# Tuning an antibody against a thermonuclease family protein

The target is a thermonuclease family protein from an uncultured Ruegeria species, possibly just one domain of it.

Target sequence: MKVPYIYRAHVTEIYDADTITVTVDQGFHGSLEELKIRLFGINAPEVRGPERPEGLISRDWLREQILGKDIIMQTFKAGRGKGKYGRWLANIYRSEGDEISLNDEMINLGLAKAADY

Starting antibody Fv, with heavy and light chains each numbered sequentially: VH: EVQLQQSGAELVKPGASVKLSCKASGYTSTNDVMHWVKQRPGRGLEWIGRIIPSVEFVKYNLKFKSKATLTVDKPSSTAYMQLSSLTSEDSAVYYCARTDSNNNLVIKYWGQGTTLTVSS VL: QAVVTQESALTTSPGETVTLTCRSSTGAVTERPNANWVQEKPRHLFTGLIGGTRYRIPGVPARFSGSLIGNKAALTITGAQTEDEAIYFCALLIDSNWVFGGGTKLTVL

The two are predicted to dock like this:
Amino acid sequence: MKVPYIYRAHVTEIYDADTITVTVDQGFHGSLEELKIRLFGINAPEVRGPERPEGLISRDWLREQILGKDIIMQTFKAGRGKGKYGRWLANIYRSEGDEISLNDEMINLGLAKAADY
Amino acid sequence: EVQLQQSGAELVKPGASVKLSCKASGYTSTNDVMHWVKQRPGRGLEWIGRIIPSVEFVKYNLKFKSKATLTVDKPSSTAYMQLSSLTSEDSAVYYCARTDSNNNLVIKYWGQGTTLTVSS
Amino acid sequence: QAVVTQESALTTSPGETVTLTCRSSTGAVTERPNANWVQEKPRHLFTGLIGGTRYRIPGVPARFSGSLIGNKAALTITGAQTEDEAIYFCALLIDSNWVFGGGTKLTVL
């Protein structure tokens, strides 16, 4: 069982539709900058190779939604460590109180596919 | 209070093409998604496809991929569906339906329907 | 290929609670595939009721609720009213495609 953690974060980069970079304000200790986030439970088309046309559509949509904006992240690992692979897993939301994650929204829009975890 | 106004009924001959329209009003379109749905008596509802206007991304039900073409004119907030190579099987009522792309992926607003009759 | 199955018809009475179900041929309905519920009244009057499986659209009467029951999506009408007599469709997202069920005709007597 994983215990989720909730953070407000600022989106600084979107590499593709399942990989983003954020800054997390931790309050009294400053911020975690350039944190790499893997969006939980989805696979977006690759932005290189044969999938590039679809990958760019998904990435550009996500950039339009959240690039340079504040979001809510629900993570499954405390914010102190990146784990062995250097990326956190998160569900992301446009605002506090939203019931449907952008992760699920992208699946429903056909911008990403569900991935078992 | 979004309203979807669809174009009027069409009577066409087999083999022709038709272009149906769906104009959204009362709300500026941003990242909403427009769906198209076919209804024949006794056959229920069939999803034809959807278009995401902001990136002009279309997904089709495989059954309709060679039949329907979905487009959008963003300045007029109008979505279009062209149906080609019409047969009697295309006689139906066609609906546009719009979701809210922000927090809920819900088919929320429905147009009044356009009746298409394909008759020889 | 996927088939979405609903009860073909149900009958209830004013004030009773009735539950409509929606099943996928390809597996359990989960929170991840969105279930949508739509009401059709005479003259092709379609109204969205529920999306995201559980989210009641603003303006929809509180007697309508969406849920998961077992492996199915469910629409529950708590305290049915005569104006609830209609056809109810569910739609499930399966392999990036929306698939409608055949619709349930609800009669309120």

All structures and binding effects here are predicted by computer, not measured in a laboratory.

## Trial 1

Which way does heavy N103S move predicted binding?

Result: Neither way, so it is not kept. Both side chains are small and polar, and both only graze target R94 and I100. Serine adds just a faint touch on target E105.

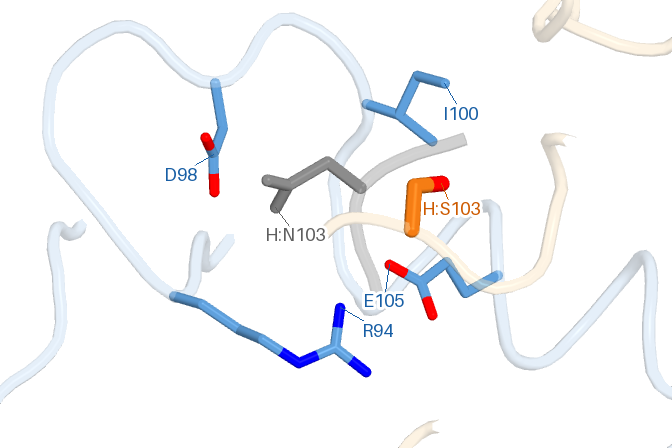
Heavy N103S near target R94, D98, I100 and E105, with the old side chain gray, the new one orange and the target's residues blue. The close-ups each come from a single predicted structure, whose polar contacts are dashed; a bond that most other predictions lack is treated as absent in the text.

## Trial 2

Say we engineer in light R54S. Gain, loss or no real change?

Result: A predicted gain, and this becomes the working design. The arginine has no stable contact, serine merely brushes target E99, and light R32 loses its packing against target I107. These contacts don't explain the improvement.

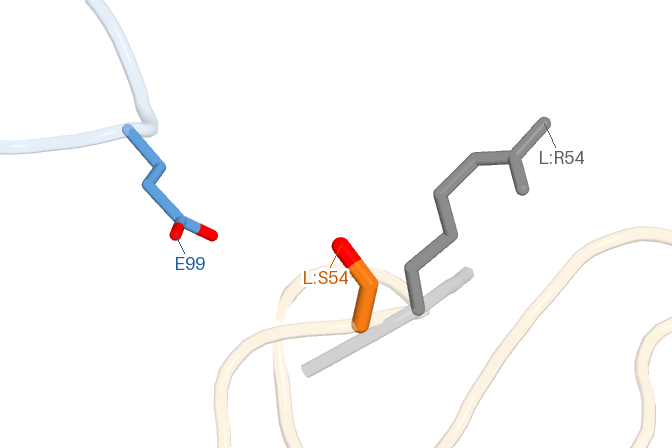
Light R54S beside target E99.

## Trial 3

How does binding shift with heavy F57L plus light R32Y, G52S and Y55L?

Result: Predicted binding shifts far downward. No reliable complex emerges, so we can only examine what is given up: heavy F57's ring against target I57 and L111, and light R32's salt bridge to target D104. Either loss could matter.

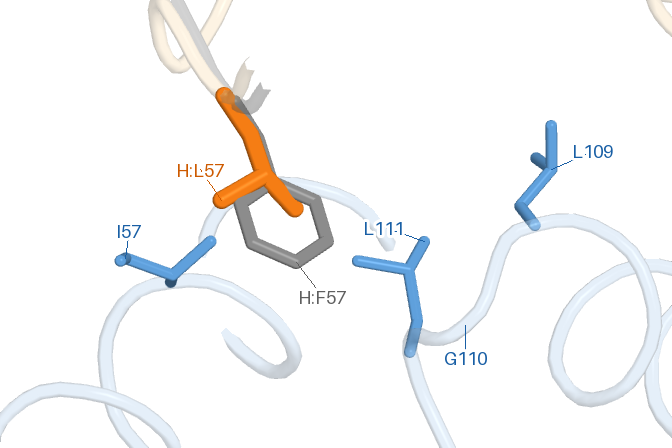
Heavy F57L with target I57, L109, G110 and L111.

## Trial 4

What happens with heavy R50V, I52A and S54K plus light Y55R?

Result: Predicted binding deteriorates sharply, again without a dependable structure. In the working design, heavy R50 hydrogen-bonds to the target L109 backbone, heavy I52 rests against target L109 and L111, and heavy S54 hydrogen-bonds to target E64. Disturbing all three CDR-H2 contacts together probably costs too much.

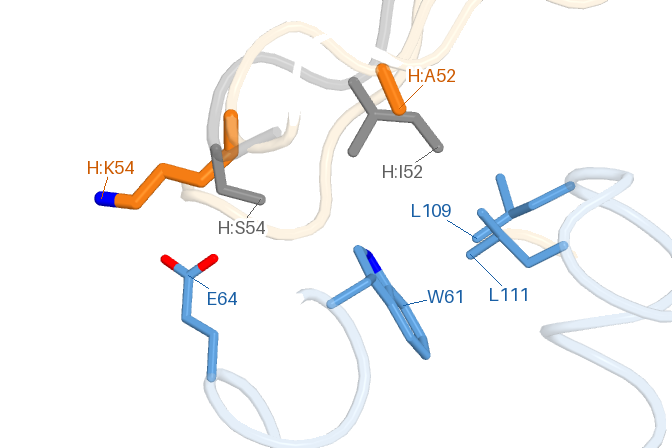
Heavy S54K and I52A with target W61, E64, L109 and L111.

## Trial 5

Suppose we combine heavy R50Q with light S54A and L93V. Gain, loss or neither?

Result: A predicted gain, and all three enter the working design. Glutamine keeps the bond to the target L109 backbone, valine still meets target N108, and alanine drops the faint touch on target E99. Heavy I52 now reaches target W61, and heavy F57 reaches target G110. A snugger CDR-H2 may explain the gain, though no single replacement can claim it.

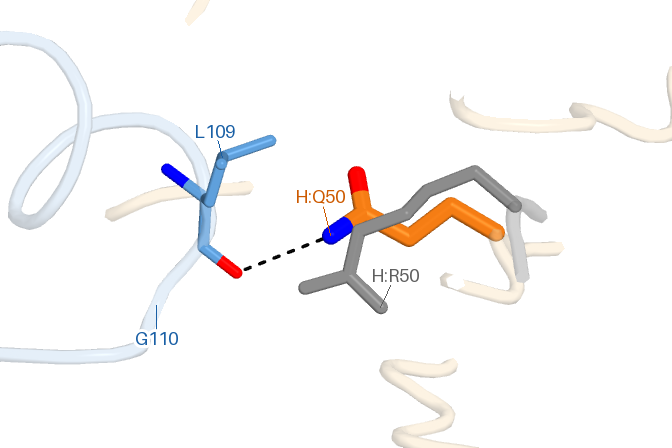
Heavy R50Q beside target L109 and G110.

## Trial 6

Does binding shift with heavy N31K and F57S plus light G52R and S96D?

Result: It shifts steeply downward in the prediction. Heavy K31 trades a hydrogen bond to target Q65 for a spot beside the like-charged target R94. Heavy S57 hardly reaches target I57 and L111, which the ring covered. Light R52 gains a salt bridge to target E99, apparently too little to compensate.

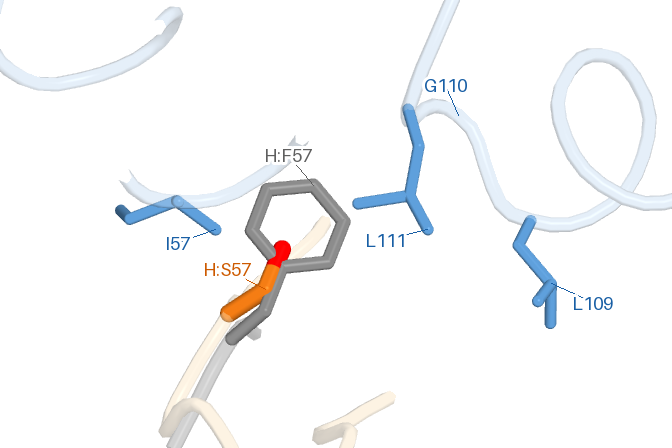
Heavy F57S with target I57, L109, G110 and L111.

## Trial 7

In which direction does heavy N103W take binding?

Result: No directional change is predicted, and asparagine stays. The large ring lies against target D98 and I100, but neighboring heavy N104 loses its packing with target E105. With serine also neutral, this position seems tolerant of size.

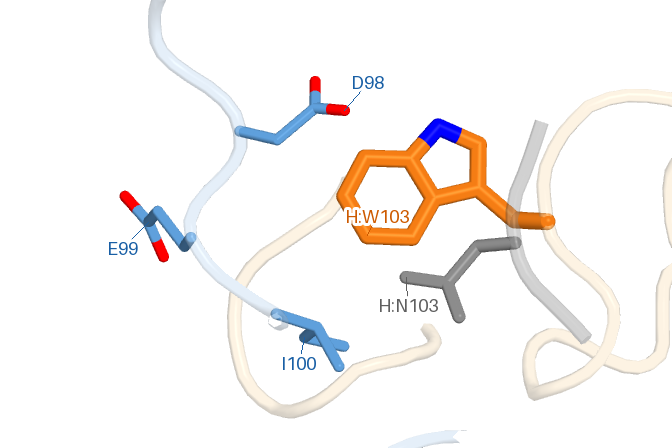
Heavy N103W near target D98, E99 and I100.

## Trial 8

Say we introduce light E31V. Gain, loss or no real change?

Result: No real predicted change, so it is set aside. Neither side chain holds a contact with the target. Light R32 gains contacts with target I107 and N108, while heavy N31 loses its bond to target Q65.

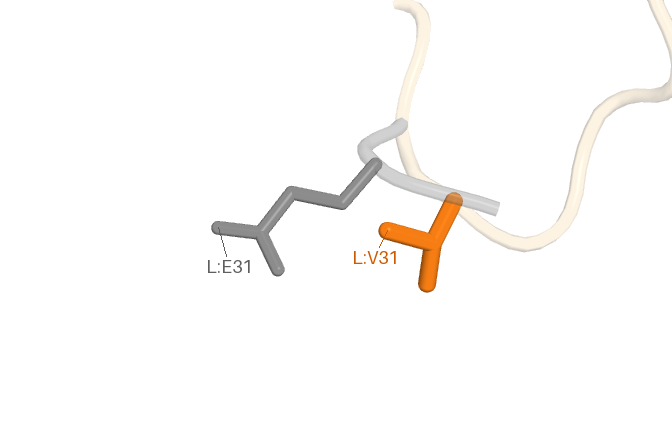
Light E31V, with no target residue close enough to draw.

## Trial 9

How does binding shift, if at all, with heavy Q50R?

Result: Predicted binding doesn't shift, and glutamine stays. Both long side chains can donate a hydrogen bond to the target L109 backbone, so charge seems optional. Heavy I52 and F57 lose their added contacts as others form, casting doubt on snugger packing as the explanation for trial 5.

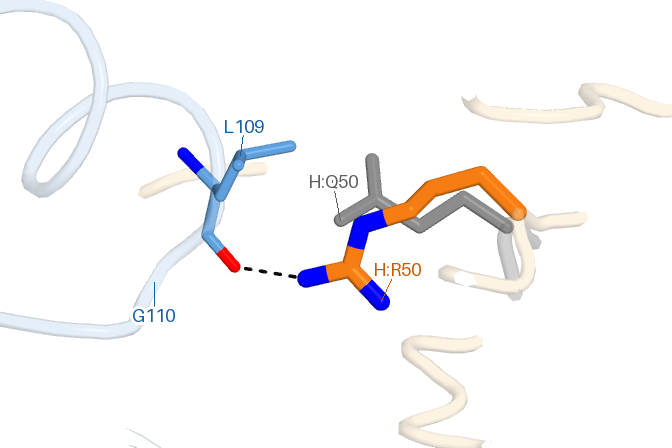
Heavy Q50R beside target L109 and G110.

## Trial 10

Where does binding go with heavy F57Y and L105D plus light G52S?

Result: Predicted binding deteriorates, despite new hydrogen bonds from heavy Y57 to the target G110 backbone and from heavy D105 to target N108. Tyrosine still covers target I57 and L111. Putting aspartate's charge against the hydrophobic target I100 may be costly, but the replacements aren't tested separately.

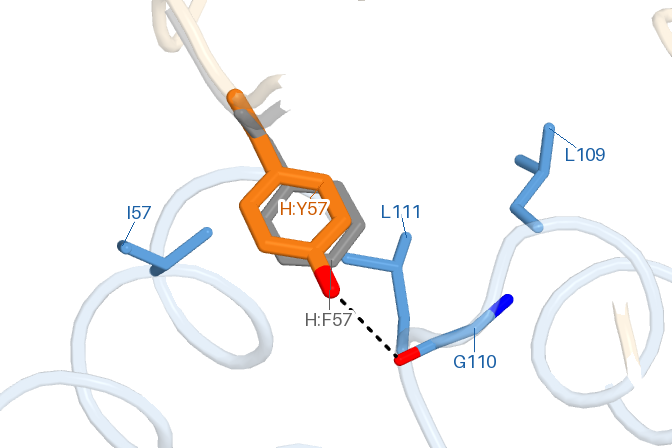
Heavy F57Y with target I57, L109, G110 and L111.

## Trial 11

Suppose we make heavy F57L with light N34M and S96E. Gain, loss or neither?

Result: A large predicted loss. Leucine holds target I57 but lets go of G110 and L111, suggesting that hydrophobicity needs a ring's reach here. Light M34 settles against target D104, light E96 only skims target G110 and K113, and heavy I52 loses target W61.

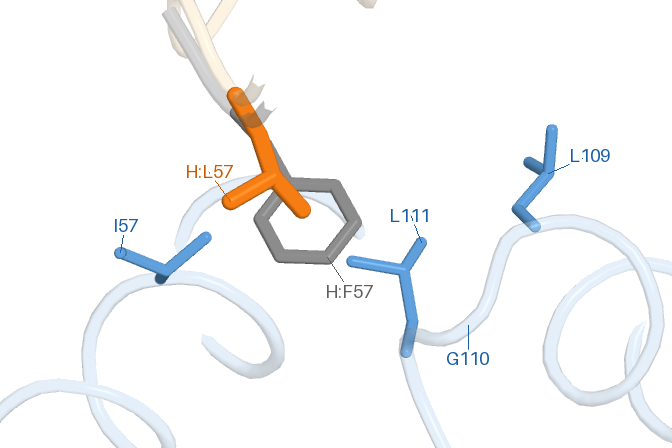
Heavy F57L with target I57, L109, G110 and L111.

## Trial 12

What shift follows heavy I52V and S54H plus light G52F and S96D?

Result: A steep downward one is predicted, and the antibody changes position. Heavy H54 keeps the bond to target E64, and light F52 leans on target I100. But heavy V52, a carbon shorter, retains only L109 from the target's W61, L109 and L111 pocket, a plausible source of the drop.

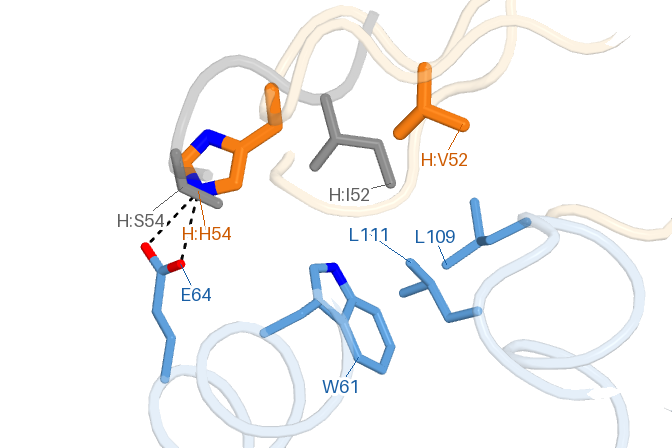
Heavy I52V and S54H with target W61, E64, L109 and L111.

## Trial 13

Which way do heavy Q50D, N103L and N104D move binding?

Result: Predicted binding deteriorates badly. None of the new residues keeps a stable contact, and the hydrogen bonds from heavy Q50 to target L109 and heavy N104 to target E105 disappear. Aspartate's side chain cannot donate such bonds, and at heavy 104 it probably repels that glutamate.

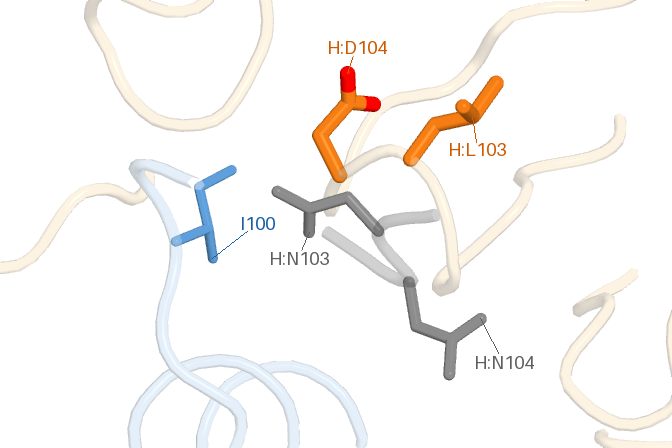
Heavy N104D and N103L near target I100, with the old binder laid onto the new pose.

## Trial 14

Say we engineer in heavy I52V and F57R with light N34I. Gain, loss or no real change?

Result: A large predicted loss, with no trustworthy placement on the target. Heavy I52 and F57 together cover target I57, W61, L109 and L111. Shrinking one and charging the other likely spoils this hydrophobic fit.

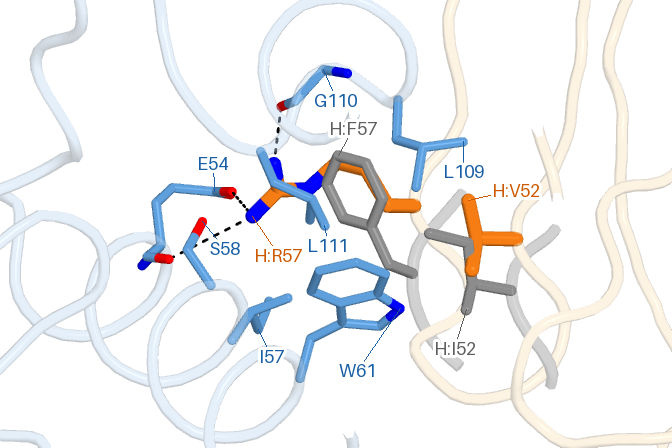
Heavy F57R and I52V with target E54, I57, S58, W61, L109, G110 and L111.

## Trial 15

How does binding shift with heavy I52T alone?

Result: It is predicted to shift far downward. Smaller, polar threonine only grazes target W61 and L109 and loses L111. This isolates the position and suggests it needs isoleucine's hydrophobic bulk, consistent with the alanine and valine trials.

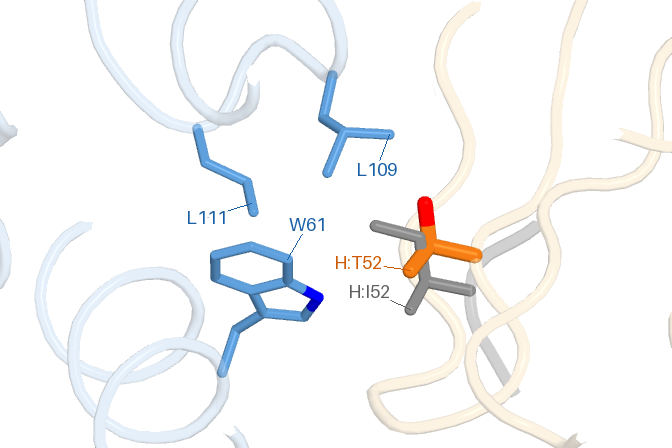
Heavy I52T with target W61, L109 and L111.

## Trial 16

What happens with heavy N31S and D32S plus light E31V and S96A?

Result: Predicted binding improves, and all four join the working design. Heavy S31 keeps the bond to target Q65 and adds a backbone hydrogen bond with target W61, while heavy N104 gains one with target E105. Light A96, like serine, just brushes the target. Removing two noncontacting acids may also help against this acidic surface, though light E31V alone is neutral.

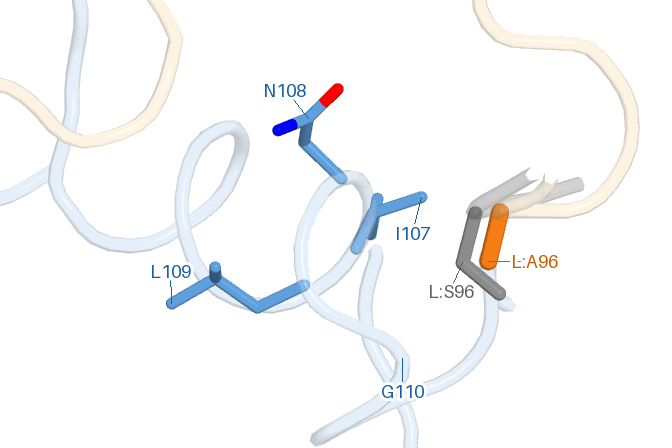
Light S96A near target I107, N108, L109 and G110.

## Trial 17

Suppose we add heavy Q50R, D100S and N104G. Gain, loss or neither?

Result: No real change is predicted, so none is kept. Arginine preserves the bond to target L109, and heavy position 100 makes no stable contact either way. Glycine gives up asparagine's side-chain contacts but retains the backbone bond to target E105, which may be enough.

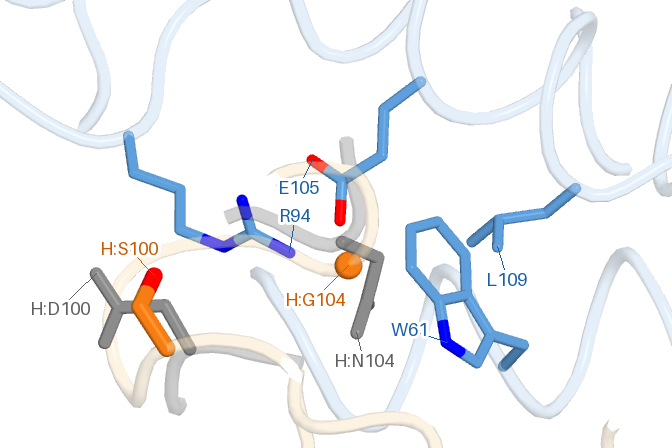
Heavy N104G and D100S with target W61, R94, E105 and L109.

## What this target wants

The best design comes from trial 16 and is predicted to bind far better than the start, with a confidently modelled interface. It carries heavy N31S, D32S and R50Q, and light E31V, R54A, L93V and S96A.

Final sequence: VH: EVQLQQSGAELVKPGASVKLSCKASGYTSTSSVMHWVKQRPGRGLEWIGQIIPSVEFVKYNLKFKSKATLTVDKPSSTAYMQLSSLTSEDSAVYYCARTDSNNNLVIKYWGQGTTLTVSS VL: QAVVTQESALTTSPGETVTLTCRSSTGAVTVRPNANWVQEKPRHLFTGLIGGTAYRIPGVPARFSGSLIGNKAALTITGAQTEDEAIYFCALVIDANWVFGGGTKLTVL

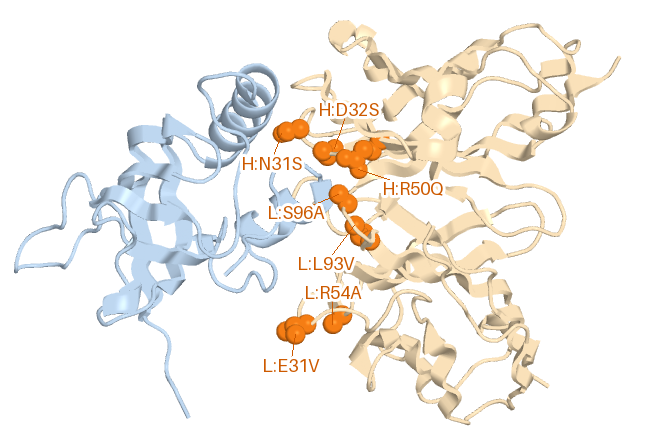
The final complex, with the target pale blue, the binder pale orange and side chains that differ from the start as orange spheres.

The predictions favor a hydrophobic CDR-H2, with heavy I52, V55 and F57 covering target I57, W61, L109 and L111. The case for isoleucine is the most direct. Every variant lacking the phenylalanine also fares worse, though always alongside other replacements.

Around that core, they favor hydrogen-bonding partners: heavy S31 for target W61 and Q65, glutamine or arginine at heavy 50 for the target L109 backbone, heavy S54 for target E64, and the heavy 104 backbone for target E105. The best design also keeps light R32's salt bridge to target D104, with heavy L105 and light V93 against target N108.

Above all, the predictions argue against shrinking heavy I52. More tentatively, since these appear only in combinations, they disfavor acids at heavy 50, 104 and 105 or light 96, lysine at heavy 31, and replacing light G52.